Interviewer: What surface does the binder cover?

Designer: A patch on a transglutaminase domain-containing protein from the Terrabacteria group, where short helices and loops present aromatic side chains beside charged ones. All structures and outcomes here are computed rather than measured.

Interviewer: The target sequence is: MTGIDYATPGPFTDLSSVPSDALGSVPCDADGIVRVASTLIVHPFDTARLELPEARFADNQLRHAAQIVAAVLRLDGAPLHVPRPAARRVVGTCRHFTVLTVALLRLHGIPARARCGFGTYFQPGFGMDHWVVEHHRDGRWVRTDAQFLGGTVVPHPEDLADGLFLTGGEA

The starting minibinder, of 78 residues, is: SESPYDQLYEEVKRMLKRHFPEQFENLGPKQRETIRRVADLIIAAGEAEKVTFDVLMNALAKATDDPFLQWYLNRHNN

A model of the two together, with the target as the first chain:
Amino acid sequence: MTGIDYATPGPFTDLSSVPSDALGSVPCDADGIVRVASTLIVHPFDTARLELPEARFADNQLRHAAQIVAAVLRLDGAPLHVPRPAARRVVGTCRHFTVLTVALLRLHGIPARARCGFGTYFQPGFGMDHWVVEHHRDGRWVRTDAQFLGGTVVPHPEDLADGLFLTGGEA
Amino acid sequence: SESPYDQLYEEVKRMLKRHFPEQFENLGPKQRETIRRVADLIIAAGEAEKVTFDVLMNALAKATDDPFLQWYLNRHNN
Repeated sequence: MTGIDYATPGPFTDLSSVPSDALGSVPCDADGIVRVASTLIVHPFDTARLELPEARFADNQLRHAAQIVAAVLRLDGAPLHVPRPAARRVVGTCRHFTVLTVALLRLHGIPARARCGFGTYFQPGFGMDHWVVEHHRDGRWVRTDAQFLGGTVVPHPEDLADGLFLTGGEA
Repeated sequence: SESPYDQLYEEVKRMLKRHFPEQFENLGPKQRETIRRVADLIIAAGEAEKVTFDVLMNALAKATDDPFLQWYLNRHNN
């Protein structure tokens, strides 16, 4: 019995409007894709020292992965795999990291979905509303937080340990 | 025609929504009280004419008990 097809783009994750040569440099593996996504977006609370013009904060309203990619390329036309310095990243929240990551994973046939839940790695004793990616690997759903890749907020954000991110059934 | 207090309140609101959109997306009673307390603290500190990010963060640390904002503020106290 076949369930939901998480390897096929939905309305928010469809990249068919993006020129294929812009997407061609993106790695084909999940770890590479998550790494690329982590270097294309910067969260507003990490922008204080960047002295960005007001117009850069309008991208927080973007809802579609294709719009996010278009904005990335307007800021820096380099191939998507090239890490951007924070000042040349799209300003976006956990939702933008999530929708972009899901779109890139599905583009490469990797089953992926967005998950809304509670991150426990911010304040001890509190779950904070948060969005992460789940992608399917070898019989399990791997939970990935591209927003915190390469930092110290949470250990192994590429494969979150049980209990670090909670959904309604687990809370 | 806006009072100096009203102008400060709106500037504090704009800055908090800009940098912490998840926490200030909805301006319910708690968020509005936080904005007021931040504005009051900035006035008390004599900083109302030029509200920098550092001025805002110092006031916010005293004005809020929101767990995420306190986590952020502790992370940036270095």

Each trial alters the best design so far, the parent. What does F68A do?

Designer: Binder Phe68, in helix 4, rests against target Phe45 and Phe122. With alanine, the design is predicted to bind far better and becomes the parent. Ala68 meets target Phe126, while binder Phe53 and Met57 reach target Phe45, although some hydrogen bonds elsewhere disappear. The bulky ring may have kept its neighbours from settling against the target.

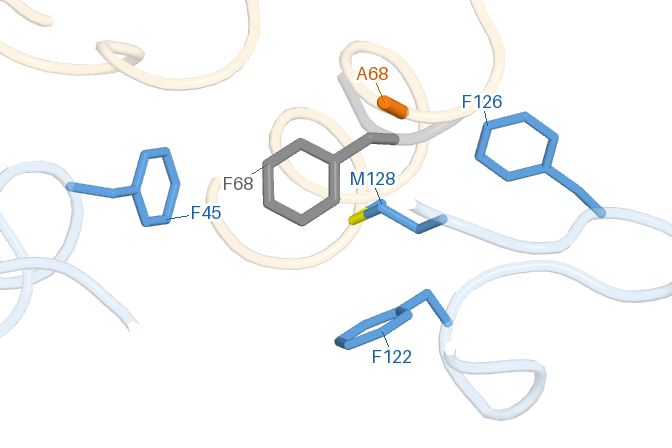
F68A, with the old side chain in gray, the new in orange, and target Phe45, Phe122, Phe126 and Met128 in blue. In every panel, a dashed line is a polar contact in that particular model; the discussion ignores those that don't recur across predictions.

Interviewer: And H19Y, in helix 1?

Designer: Binder His19 hydrogen-bonds with the backbone of target Pro44 and Phe45 and touches Ala48. The modelled interface improves greatly, so the parent now carries both swaps. Tyr19 gives up those bonds and lies against target Ala48 and Phe57. Its larger ring probably covers that nonpolar surface better.

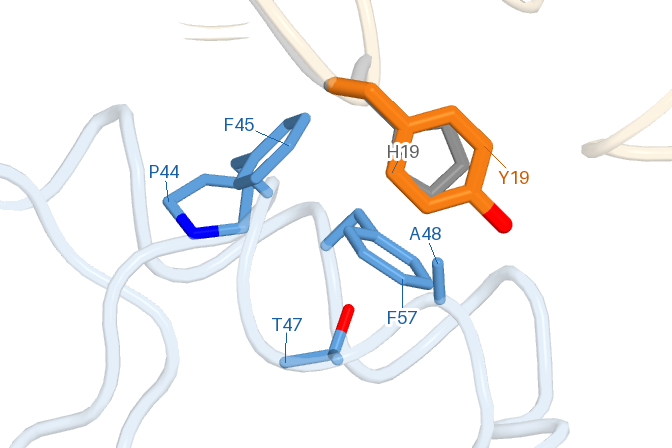
H19Y beside target Pro44, Phe45, Ala48 and Phe57.

Interviewer: What about E2L?

Designer: Binder Glu2, near the chain's start, has no stable contact with the target. Predicted binding is about the same, and the parent stays. Leucine finds no partner either, which probably explains the indifference.

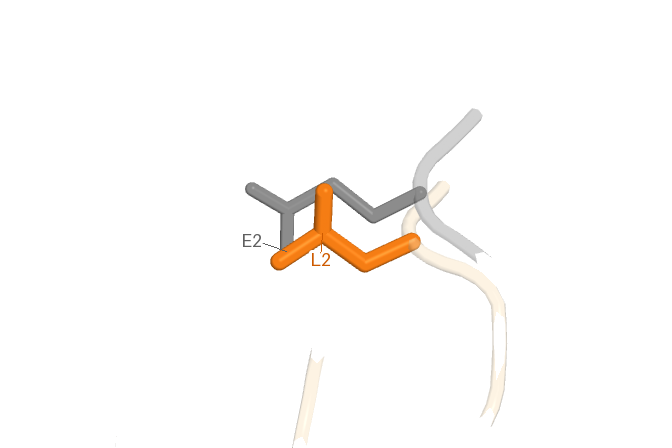
E2L, with no target residue near enough to draw.

Interviewer: How does E25G fare?

Designer: Binder Glu25, in a loop, forms a salt bridge with target Arg95. The modelled interface holds roughly level, and the swap is not kept. Glycine loses the bridge, suggesting that this charge pair contributes little.

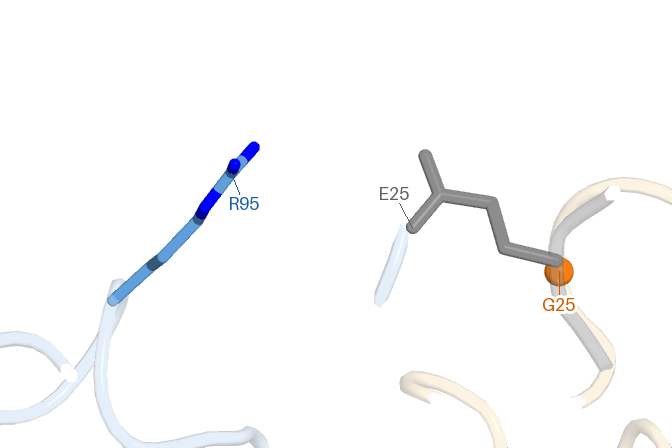
E25G beside target Arg95.

Interviewer: What happens with P67A?

Designer: Binder Pro67, in helix 4, sits against target Phe126. The variant is predicted to bind far worse. It has no reliable placement, so its contacts cannot be read. Proline may both fit the aromatic ring and hold the start of the helix in shape.

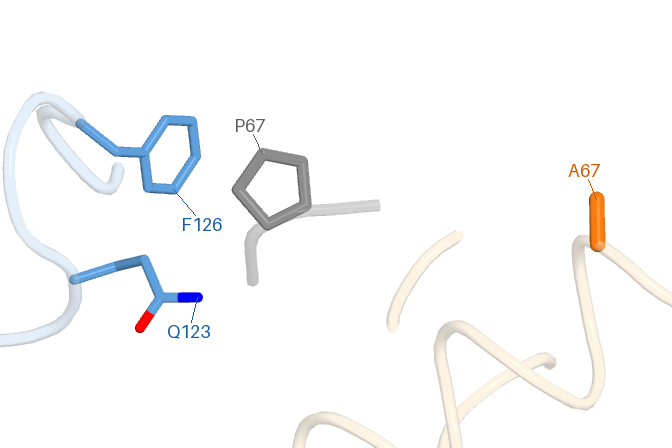
P67A overlaid on the parent's pose, near target Gln123 and Phe126.

Interviewer: And P21H?

Designer: Binder Pro21, in the loop after helix 1, nestles against target Pro44. The modelled interface deteriorates sharply, leaving the binder's position uncertain. Histidine may loosen the loop or be too large for this spot.

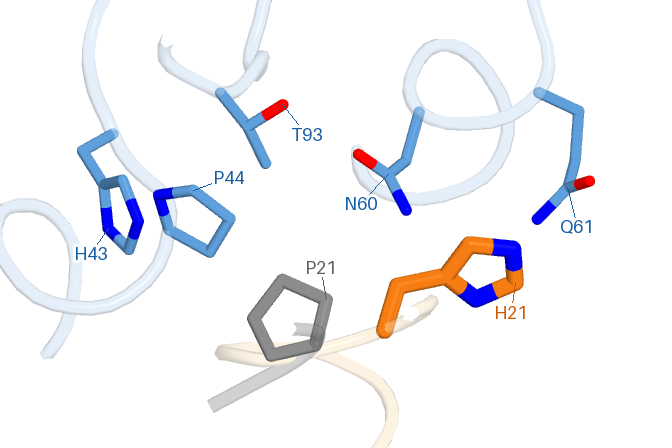
P21H overlaid on the parent's pose, near target His43, Pro44, Asn60 and Thr93.

Interviewer: What does Y72I do?

Designer: Binder Tyr72, in helix 4, lies against target His43 and Phe45 and hydrogen-bonds to that histidine. Predicted binding is much worse. The binder shifts, and Ile72 only grazes target Met128. Binder Tyr19 and Pro21 gain contacts, but Glu22, Met57 and Pro67 lose some. Isoleucine lacks the ring and hydroxyl that seem to hold the original arrangement.

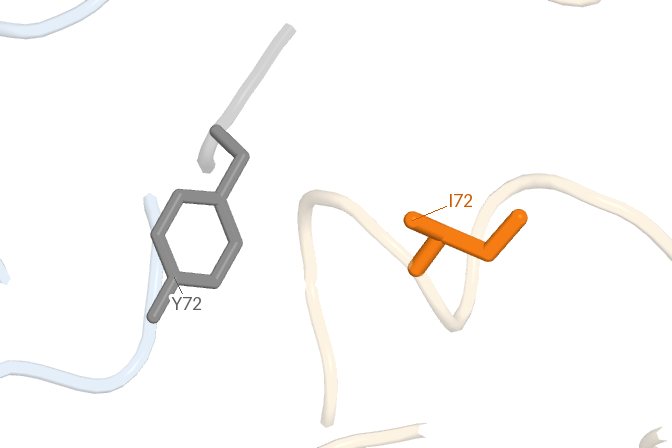
Y72I, with the parent overlaid on the new pose and no target residue near enough to draw.

Interviewer: What about Y19N?

Designer: The parent's Tyr19 covers target Ala48 and Phe57. With asparagine, the design is predicted to bind far worse, and no dependable pose emerges. A short polar amide probably cannot replace the ring's broad surface.

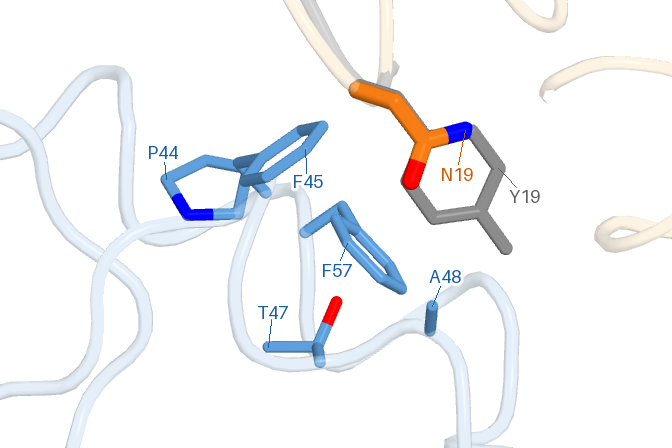
Y19N beside target Pro44, Phe45, Ala48 and Phe57.

Interviewer: And R14K?

Designer: Binder Arg14, in helix 1, makes a salt bridge with target Glu54. Predicted binding is essentially unchanged, so the parent stays. Lysine only brushes Glu54, while binder Pro21 gains contact with target Thr93. This bridge appears dispensable, perhaps because binder Arg18 pairs with the same glutamate.

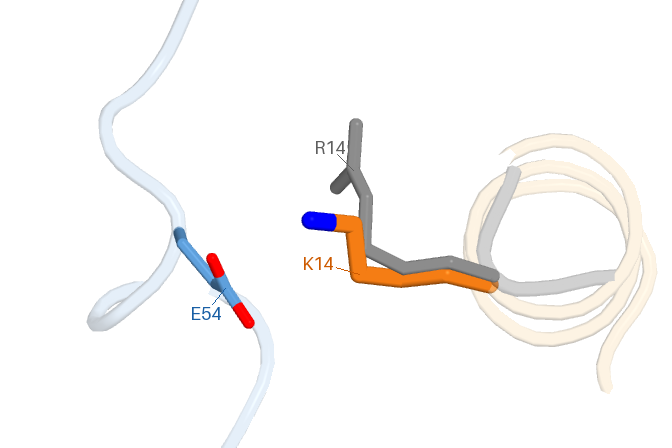
R14K beside target Glu54.

Interviewer: How does Y19Q fare?

Designer: It replaces the binder ring resting on target Ala48 and Phe57. The modelled interface deteriorates greatly, and the binder cannot be placed with confidence. Glutamine is longer than asparagine, so added reach alone seems insufficient. With histidine also behind tyrosine, a large aromatic face is the likely preference.

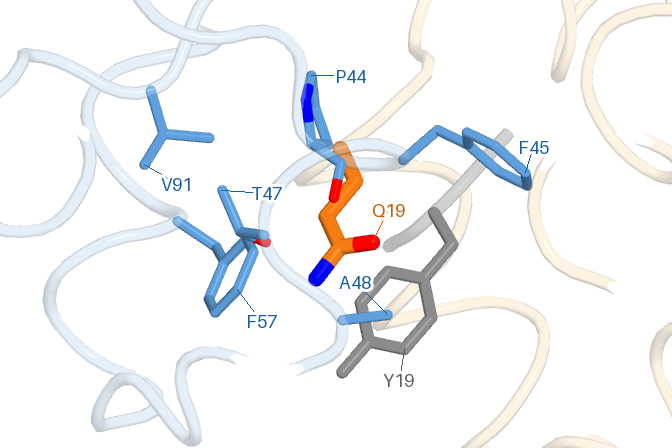
Y19Q overlaid on the parent's pose, near target Phe45, Ala48, Phe57 and Val91.

Interviewer: What happens with Q70R?

Designer: Binder Gln70, in helix 4, makes only glancing contact with target Gln123. The variant is predicted to bind far worse and has no convincing pose. So faint a contact does not explain the loss.

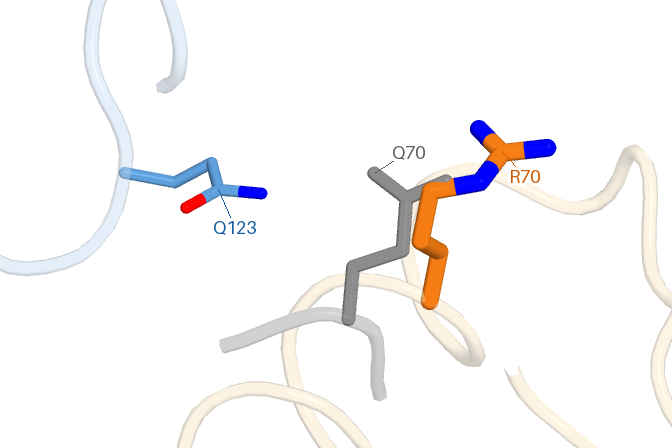
Q70R overlaid on the parent's pose, near target Gln123.

Interviewer: And P67I?

Designer: Binder Pro67 leans on target Phe126. With isoleucine, the modelled interface deteriorates severely, and the binder's placement is unresolved. Neither a small nor a larger nonpolar side chain substitutes, which suggests that proline's shape or backbone constraint matters.

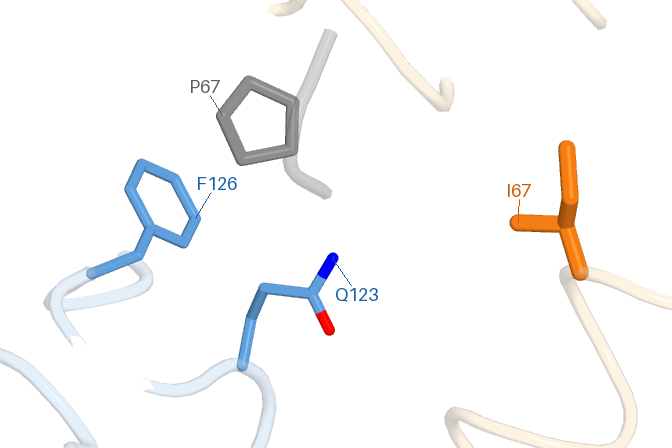
P67I overlaid on the parent's pose, near target Gln123 and Phe126.

Interviewer: What does F20R do?

Designer: Binder Phe20, in the loop after helix 1, touches target Phe45. Predicted binding is far worse. Arginine still reaches Phe45, but binder Trp71 loses target Met128, and binder Tyr72 loses target His43. A charge within this aromatic cluster may unsettle helix 4.

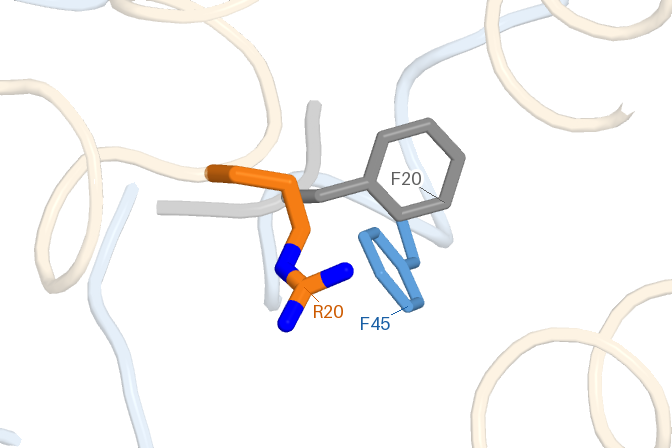
F20R beside target Phe45.

Interviewer: What about W71L?

Designer: Binder Trp71, in helix 4, spans target Phe122, Met128, Phe148 and Val153, and hydrogen-bonds to the Phe122 backbone. The modelled interface deteriorates greatly. Leucine touches only Phe122 and Val153, and binder Ala68 loses target Phe126. The site probably needs tryptophan's breadth, its ring NH, or both.

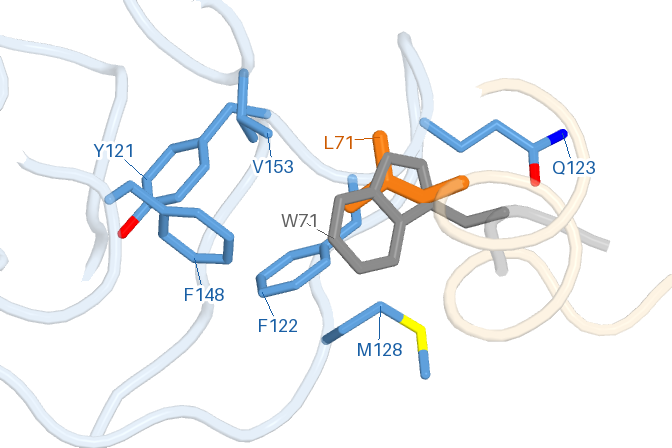
W71L among target Phe122, Met128, Phe148 and Val153.

Interviewer: And Q70N?

Designer: Binder Gln70 just skims target Gln123. Shortened to asparagine, it gives a design predicted to bind far worse, with no trustworthy placement. As with arginine, the contacts offer no clear reason.

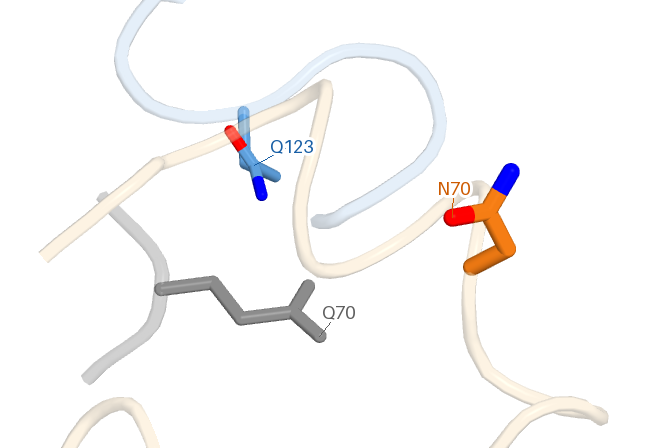
Q70N overlaid on the parent's pose, near target Gln123.

Interviewer: Which design ranks highest overall?

Designer: The one carrying F68A and H19Y. It is predicted to bind far better than the start, with a confidently modelled interface. Its sequence is: SESPYDQLYEEVKRMLKRYFPEQFENLGPKQRETIRRVADLIIAAGEAEKVTFDVLMNALAKATDDPALQWYLNRHNN

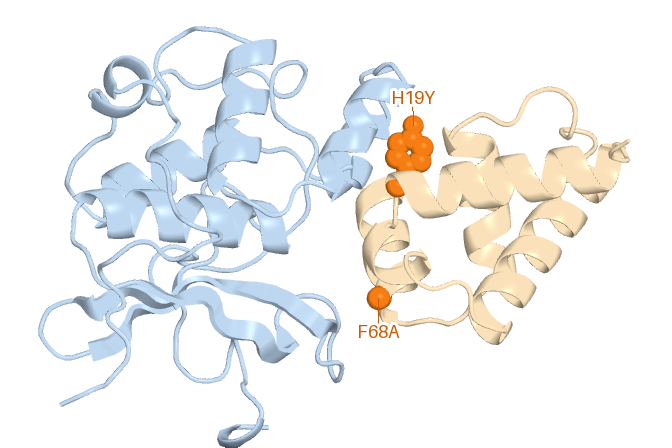
The final complex, with the target in pale blue, the binder in pale orange, and the side chains changed by F68A and H19Y as orange spheres.

Interviewer: What does this target want from a binder?

Designer: The predictions favor close nonpolar packing around target Phe45, supplied by binder Phe20, Phe53, Met57 and Tyr72, with that tyrosine also bonding to target His43. They favor a large aromatic at binder position 19 against target Ala48 and Phe57, tryptophan at binder position 71 beside target Phe122, and a small side chain at binder position 68. The binder's Pro21 and Pro67 are best retained, as is Gln70, though its role is unexplained.

On the binder, they disfavor a bulky ring at 68, amides at 19, arginine at 20, and aliphatic replacements at 71 or 72. Positions 2, 14 and 25 tolerate the swaps tried, suggesting that the fit among the rings matters more to predicted binding than the salt bridges tested.